Our target is a DUF2849 domain-containing protein from a Caulobacteraceae bacterium, or possibly just one domain of it.

Target sequence: MISKNLQDKAWYDVSIIGLRVVEWGQNATKALEVAVRFADNSQGSVTLYLSPKAKANTRKRLEALGCTSADLTGGDWLRRLNARLADTEAAAVAEATEKYGVRLSGVFPRGGGGAREVEAGPSPFADMDGEDIPF

The site spans several strands, their adjoining loops and one face of a helix. Against it sits an 86-residue minibinder of helices and strands.

Starting binder: SRIEELLERLRRLKESDDEDALDEGYDVMFEIEKEFAARGIQHYFIFGPDGSFIVAVRGKPDEELYRRIYSISRSFFQRMYEEFLQ

This is the structural model for those sequences.
Amino acid sequence: MISKNLQDKAWYDVSIIGLRVVEWGQNATKALEVAVRFADNSQGSVTLYLSPKAKANTRKRLEALGCTSADLTGGDWLRRLNARLADTEAAAVAEATEKYGVRLSGVFPRGGGGAREVEAGPSPFADMDGEDIPF
Amino acid sequence: SRIEELLERLRRLKESDDEDALDEGYDVMFEIEKEFAARGIQHYFIFGPDGSFIVAVRGKPDEELYRRIYSISRSFFQRMYEEFLQ
């Protein structure tokens, strides 16, 4: 297993490997785990939350990375999201946490202009009226 | 500046009882990120599951602007923390 030794407040150039749905914490909050690869071929992950109040923020993060509204709707949304974002170049930042050590805390477009050009849809999360993202 | 206008709007939303204030605040925070991106600056907001709130900047920030953004944005996030993760 190849693991990166993360340093607090450090930024890393990464590529996205894939995304999966997980449950996080004692409340079993739904989240997307974004797996990333570092330049030295080690791996890490960033968690994006899907609770009712968090999923609008998560949608905006995914759109900034290059996904479209079409990628996020329908019954196979996770597969399409993976197809869109796999191998996408990104930037990740690590932060020390009190409970979990130093972890990647966010994943963002690289170079301030790393977002892919996408067509804007009228409603990128049309079924986000408080409902869980389907599998 | 556009960033100062956005920060003032976020400050007003913190004090608002409007049910839409949470969603509008997220929109404002993302507009701030877009404004920095247009300037070539990686400046992002991070909301942690343990109540952490981070303004993450790659490189050397303008320290005064960084502190002002952090103060206002942290104040807004603190209002909504319990709702954000529940």

Every structure and binding outcome here comes from prediction, and nothing has been measured. We compare each mutant with the parent sequence, meaning the best design so far.

## Mutant 1: positions 46 and 54

We begin on the binder's strands, with threonine in place of Ile46 and phenylalanine in place of Ile54. Ile46 rests against the target's Ser105 and Phe108, and Ile54 against its Glu95.

The pair is predicted to strengthen binding and becomes the parent sequence. Thr46 keeps both neighbors and hydrogen-bonds to Ser105, while Phe54 spreads across Glu95, Ala96, Thr97 and Ser105. Either could help, and this mutant cannot separate them.

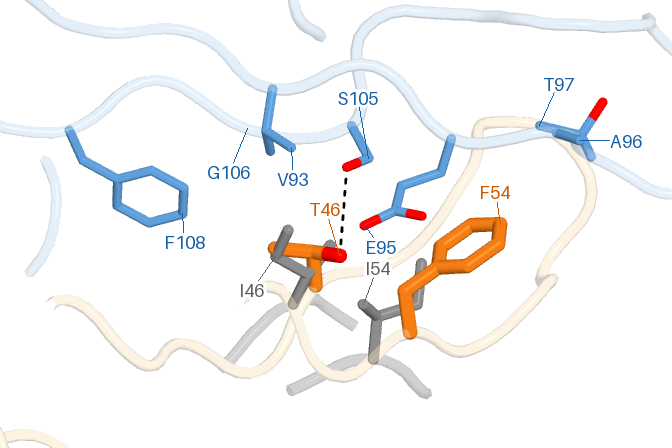
Thr46 and Phe54 replace isoleucines near the target's Glu95, Thr97, Ser105 and Phe108, with old side chains gray, new ones orange and target residues blue. The close-ups each come from a single predicted structure, whose polar contacts are dashed; the text follows the consensus of the predictions, so the two can differ.

## Mutant 2: positions 49 and 55

Next comes valine in place of Pro49, with lysine in place of Val55. The loop proline touches the target's Trp24, Tyr100 and Arg103, and its backbone hydrogen-bonds to Trp24. Val55 only grazes Glu95.

Predicted affinity falls sharply. No reliable bound arrangement emerges, so contacts cannot tell us which swap is responsible.

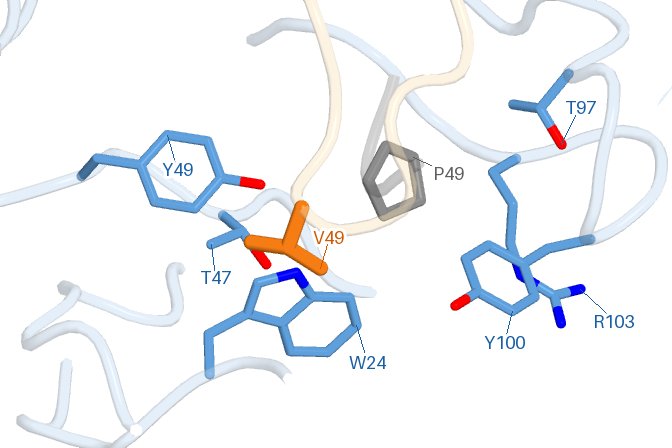
Valine in place of Pro49, laid onto the parent's pose near the target's Trp24, Tyr100 and Arg103.

## Mutant 3: positions 58 and 84

Here we have leucine in place of Arg58 and histidine in place of Phe84. Arg58 lies against the target's Trp11 and forms a salt bridge with Asp13. Phe84, in the binder's last helix, meets Tyr49, Lys53, Ala54 and Asn57, with a backbone hydrogen bond to Ser51.

This is expected to be a much weaker binder, and the model cannot place it with confidence. Losing the charge, making the ring more polar, or both could be the cause.

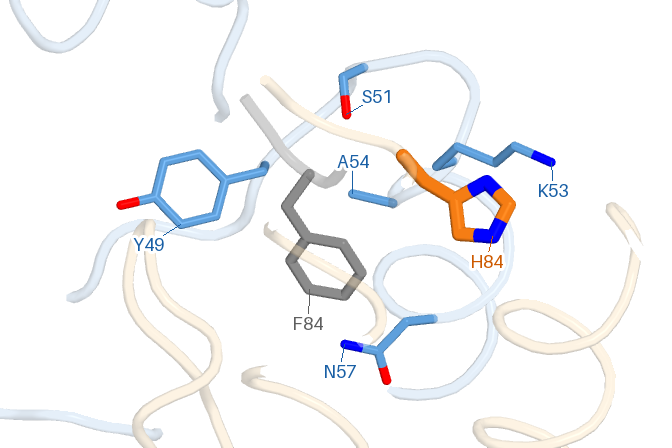
Histidine in place of Phe84, laid onto the parent's pose beside the target's Tyr49, Lys53, Ala54 and Asn57.

## Mutant 4: position 47

Now take serine in place of Phe47, a strand residue that just brushes the target's Ser105.

Predicted affinity is essentially unchanged, and we keep the parent sequence. Serine makes the same faint contact, suggesting that the ring contributes little to this interface.

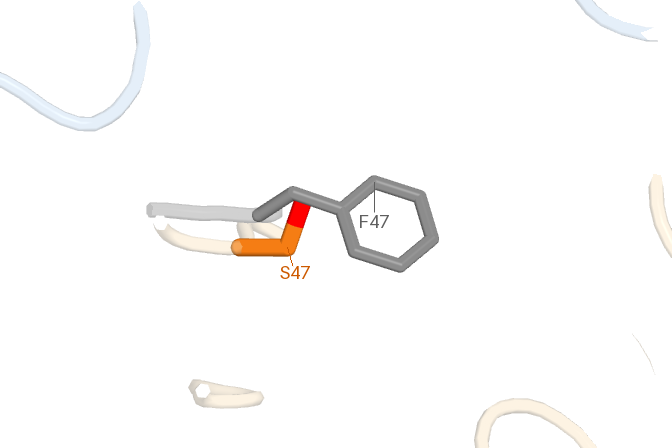
Serine in place of Phe47, with no target residue close enough to draw.

## Mutant 5: position 30

In the binder's second helix, we try proline in place of Phe30, which leans on the target's Asn57 and Lys60.

The swap is predicted to weaken binding greatly, leaving no dependable picture of the complex. Proline lacks the backbone NH that a helix needs, so it may distort the helix as well as remove the ring's contacts.

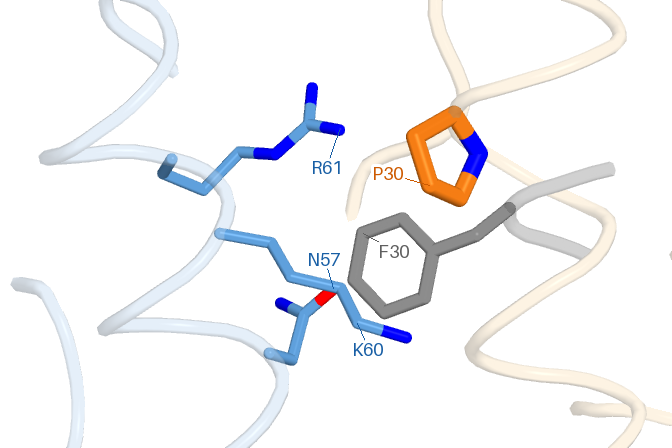
Proline in place of Phe30, near the target's Asn57, Lys60 and Arg61.

## Mutant 6: position 46

This mutant puts isoleucine back in place of Thr46, which touches the target's Ser105 and Phe108 and hydrogen-bonds to the serine.

Predicted affinity is lower. Isoleucine reaches both residues but has no hydroxyl for the hydrogen bond. With Phe54 held constant, we can credit threonine with a contribution of its own, probably through that bond.

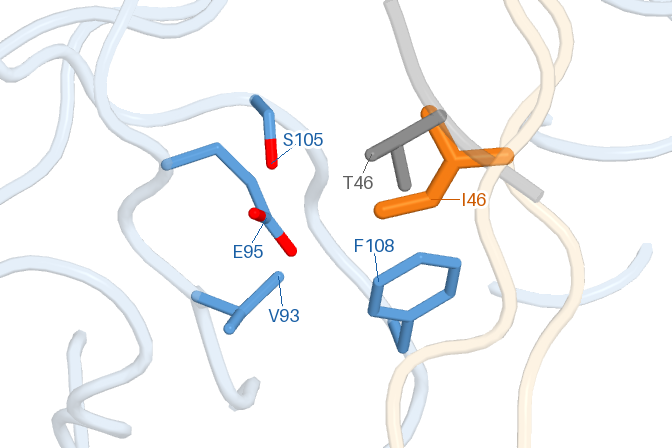
Isoleucine in place of Thr46, beside the target's Ser105 and Phe108.

## Mutant 7: position 54

Consider tryptophan in place of Phe54, whose ring covers the target's Glu95, Ala96, Thr97 and Ser105.

We expect a weaker binder. Tryptophan hydrogen-bonds to Glu95 and touches Lys9 and Val93, but leaves Ala96, Thr97 and Ser105. The binder's Thr46 also loses Ser105. The larger ring apparently cannot sit where phenylalanine does.

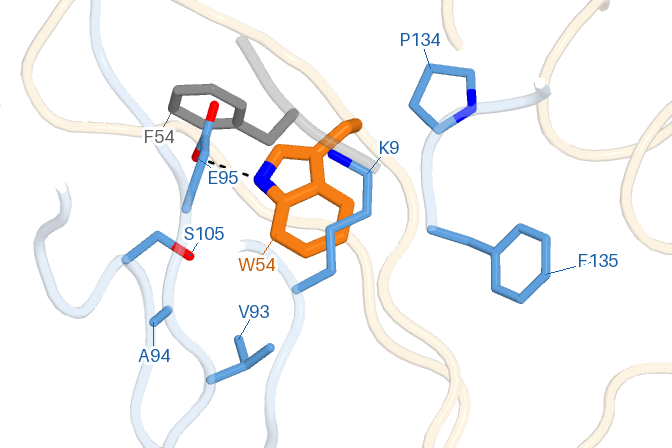
Tryptophan in place of Phe54, among the target's Lys9, Val93, Glu95 and Ser105.

## Mutant 8: positions 37 and 54

Now glutamate in place of Ala37 accompanies methionine in place of Phe54. Ala37, on a helix, has no consistent target contact, while Phe54 covers the target's Glu95 through Thr97 and Ser105.

Predicted affinity falls. Glu37 also finds no partner, and Met54 touches only Val93 and Glu95. A flexible chain may cover this strand less well than a flat ring, though we cannot exclude an effect of Glu37.

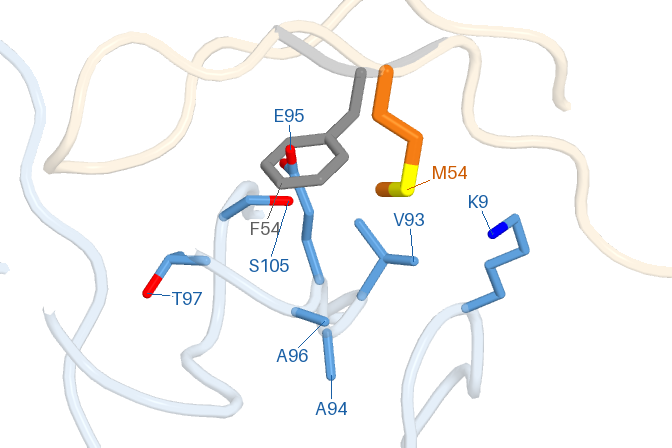
Methionine in place of Phe54, near the target's Val93, Glu95, Ala96 and Thr97.

## Mutant 9: positions 50 and 54

This time we have tyrosine in place of both Asp50 and Phe54. Asp50 nestles against the target's Thr97, Lys99 and Tyr100 and hydrogen-bonds to the backbone of Glu98 and Lys99. Phe54 lies alongside, over Glu95 through Thr97 and Ser105.

Together they are predicted to weaken binding. The binder shifts, Tyr50 meets Trp24, Tyr100 and Arg103, and Tyr54 retains only Glu95. Losing aspartate's hold on the loop backbone plausibly matters, but either swap could contribute.

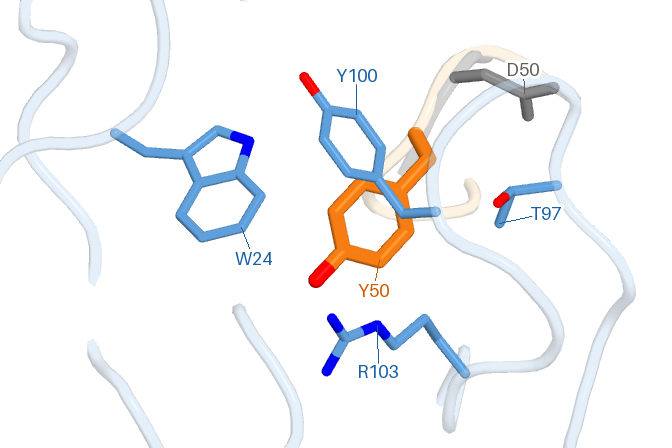
Tyrosine in place of Asp50 near the target's Trp24, Tyr100 and Arg103, with the old binder laid onto the new pose.

## Mutant 10: positions 26 and 49

Next is phenylalanine in place of Tyr26, with aspartate in place of Pro49. Tyr26, on the second helix, skims the target's Lys53. Pro49 sits against Trp24, Tyr100 and Arg103.

Predicted affinity rises, and both swaps enter the parent sequence. Phe26 touches Asn57. Asp49 stays beside Trp24 and Tyr100, makes backbone hydrogen bonds to the target's Trp24 and Tyr49, and forms a salt bridge with Arg103. That charge pairing is an attractive explanation, although Phe26 may share the credit.

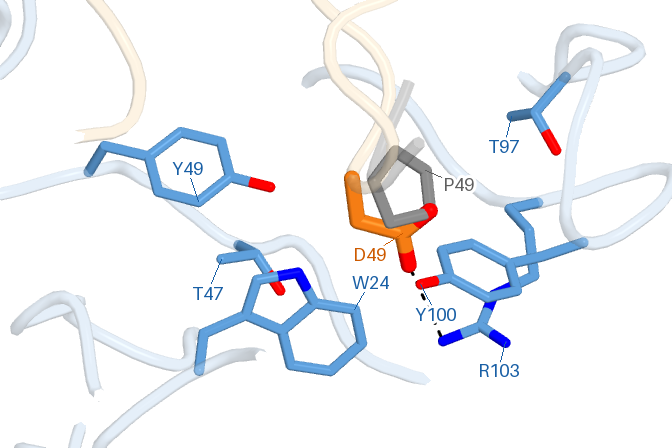
Aspartate in place of Pro49, near the target's Trp24, Tyr49, Tyr100 and Arg103.

## Mutant 11: position 83

On the binder's last helix, we try tyrosine in place of Glu83, which makes only glancing contact with the target's Lys53.

This is expected to be a stronger binder, so we carry Tyr83 forward. Its ring lies against Lys53, whose long hydrocarbon stem suits an aromatic partner. The binder's Tyr81 also gains ring contact and a hydrogen bond with the target's Tyr49, so part of the benefit may be indirect.

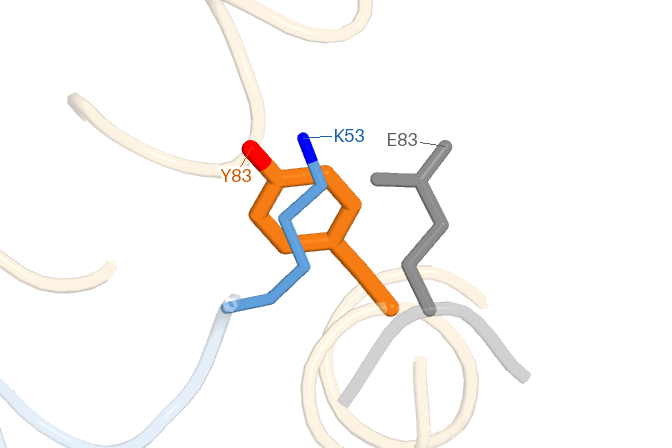
Tyrosine in place of Glu83, beside the target's Lys53.

## Mutant 12: position 44

We turn to serine in place of Tyr44, a strand residue that contacts the target's Trp11 and Phe108.

Predicted affinity is far lower. Serine retains Phe108 but loses Trp11. The binder's Gln42 and Ala56 now touch that tryptophan, yet they seem poor substitutes for a ring spanning both aromatic residues.

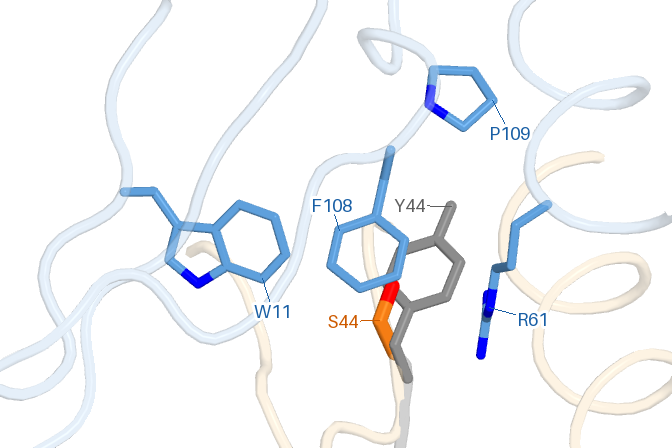
Serine in place of Tyr44, near the target's Trp11 and Phe108.

## Mutant 13: position 58

Here is isoleucine in place of Arg58, the loop residue that rests on the target's Trp11 and pairs with Asp13.

The swap is predicted to weaken binding severely. Isoleucine still touches Trp11, but the salt bridge is gone. The charge therefore seems important, which also fits the earlier mutant carrying leucine here.

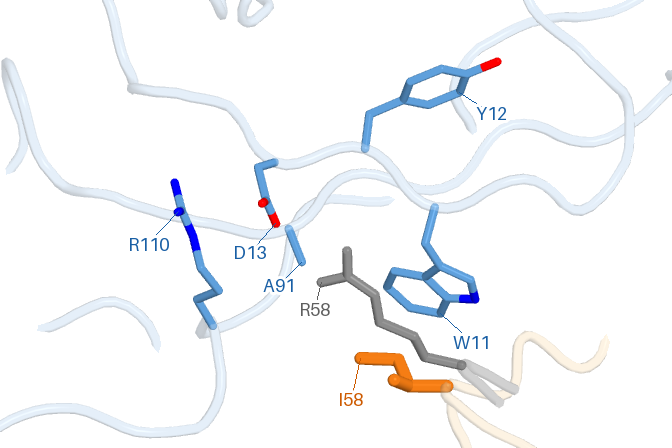
Isoleucine in place of Arg58, near the target's Trp11 and Asp13.

## Mutant 14: positions 81 and 86

Near the binder's C-terminus, we have lysine in place of Tyr81 and asparagine in place of Gln86. Tyr81 touches and hydrogen-bonds to the target's Tyr49, while Gln86 lightly brushes Ser51, Pro52 and Lys53.

The result is lower predicted affinity. Asn86 hydrogen-bonds to the target's Asn27, but Lys81 has no lasting contact. Losing the tyrosine pairing is the likelier cause, though the swaps are not tested separately.

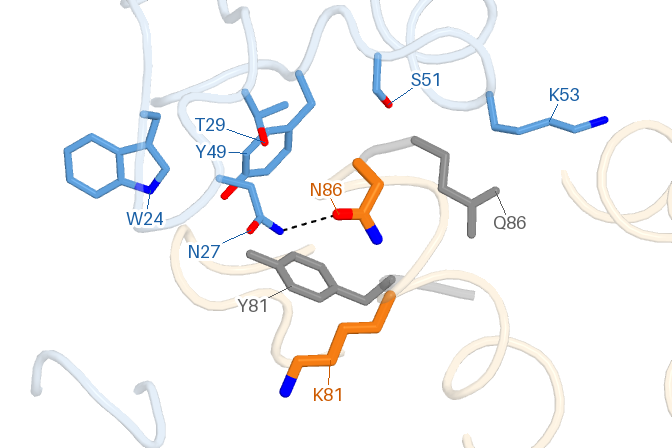
Lysine in place of Tyr81 and asparagine in place of Gln86, near the target's Asn27, Tyr49 and Lys53.

## Mutant 15: positions 54 and 85

Now we combine tyrosine in place of Phe54 with arginine in place of Leu85. In this parent sequence, Phe54 covers the target's Glu95 through Thr97, and Leu85 touches its Tyr49.

Predicted affinity drops steeply. Arg85 keeps Tyr49 and adds a hydrogen bond to it. Tyr54 contacts Lys9 and Glu95, leaving Ala96 and Thr97, while the binder's Thr46 loses Ser105. The resemblance to tryptophan suggests that even an added hydroxyl displaces this ring, but Arg85 may also carry a cost.

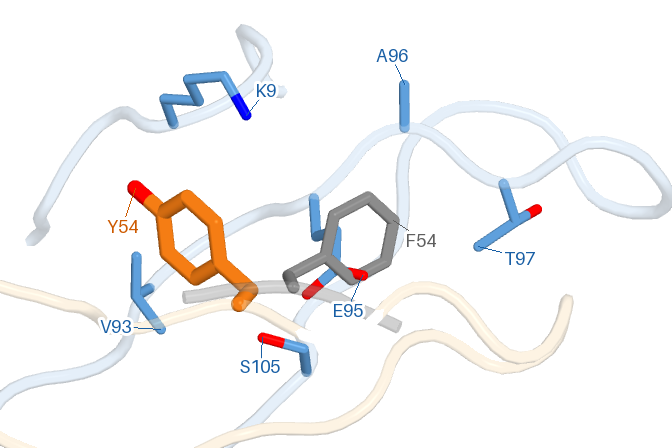
Tyrosine in place of Phe54, near the target's Lys9, Glu95, Ala96 and Thr97.

## Mutant 16: position 49

Take tyrosine in place of Asp49, which touches the target's Trp24 and Tyr100 and pairs with Arg103.

We expect a far weaker binder. Tyrosine contacts all of these and hydrogen-bonds to the target's Thr47, but cannot form the salt bridge. The binder's Asp50 also ends up near the like-charged Glu98. Since uncharged proline is tolerated here, bulk disturbing the loop probably adds to the loss of charge.

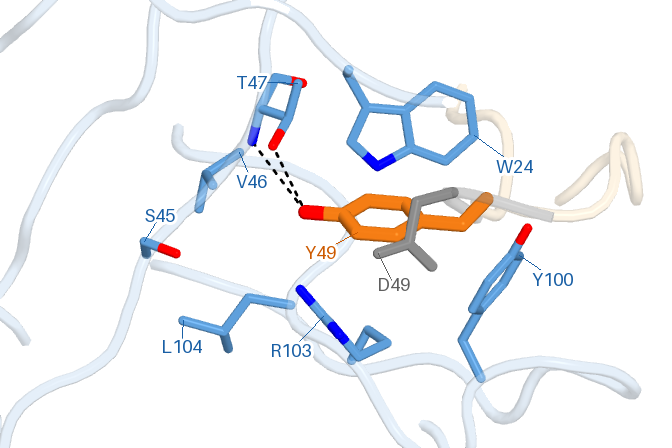
Tyrosine in place of Asp49, among the target's Trp24, Thr47, Tyr100 and Arg103.

## Mutant 17: position 45

We try methionine in place of Phe45, a strand residue whose backbone hydrogen-bonds to the target's Arg61.

Predicted affinity is much lower. The binder shifts, Met45 makes no stable contact, and neighboring Thr46 loses Ser105 and Phe108. Methionine offers the same backbone, so the contacts alone do not explain this. Perhaps the ring holds the strand in position within the binder.

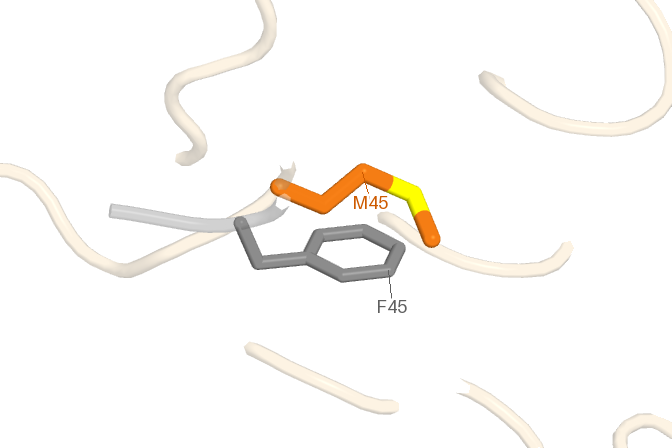
Methionine in place of Phe45, with no target residue near enough to show.

## What this target wants

The best design is mutant 11, carrying Phe26, Thr46, Asp49, Phe54 and Tyr83. Its modelled interface is confident, and its predicted affinity is far higher than the starting binder's.

Final binder: SRIEELLERLRRLKESDDEDALDEGFDVMFEIEKEFAARGIQHYFTFGDDGSFFVAVRGKPDEELYRRIYSISRSFFQRMYEYFLQ

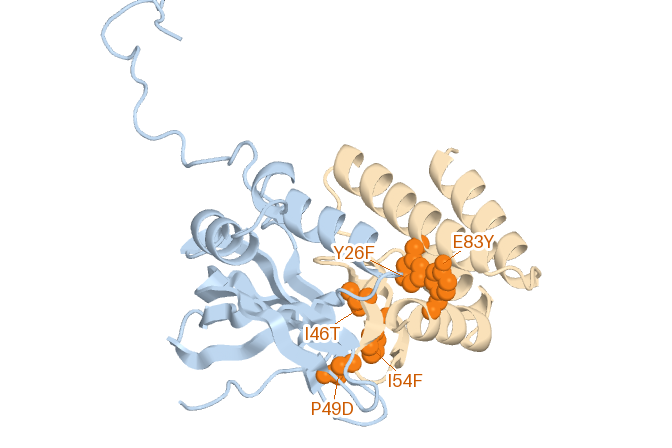
The final complex, with the target pale blue, the binder pale orange and side chains that differ from the start as orange spheres.

Along the target's strands, the predictions favor a ring at binder position 44 for Trp11 and Phe108, threonine at 46 for Ser105, and phenylalanine at 54 over Glu95 through Thr97. They also favor keeping Phe45, whereas position 47 tolerates serine.

In the binder's loops, they favor arginine at 58 for the target's Asp13 and aspartate at 49 for Arg103. Less certainly, they favor aspartate at 50 for the backbone of Glu98 and Lys99.

From the binder's helices, the favored design presents Tyr83 to the target's Lys53, Tyr81 to Tyr49, and Phe30 and Phe84 to the target's helix, with only Tyr83 clearly isolated as a side-chain effect. Its Asp27 and Glu33 pair with the target's Lys60 and Arg61, though neither is varied here.

The predictions disfavor proline at 30, serine at 44, a bulky ring at 49, hydrophobic replacements at 58 and every alternative tried in place of Phe54. Above all, they favor side chains that fit without displacing their neighbors, since a new hydrogen bond often fails to repay the contacts lost.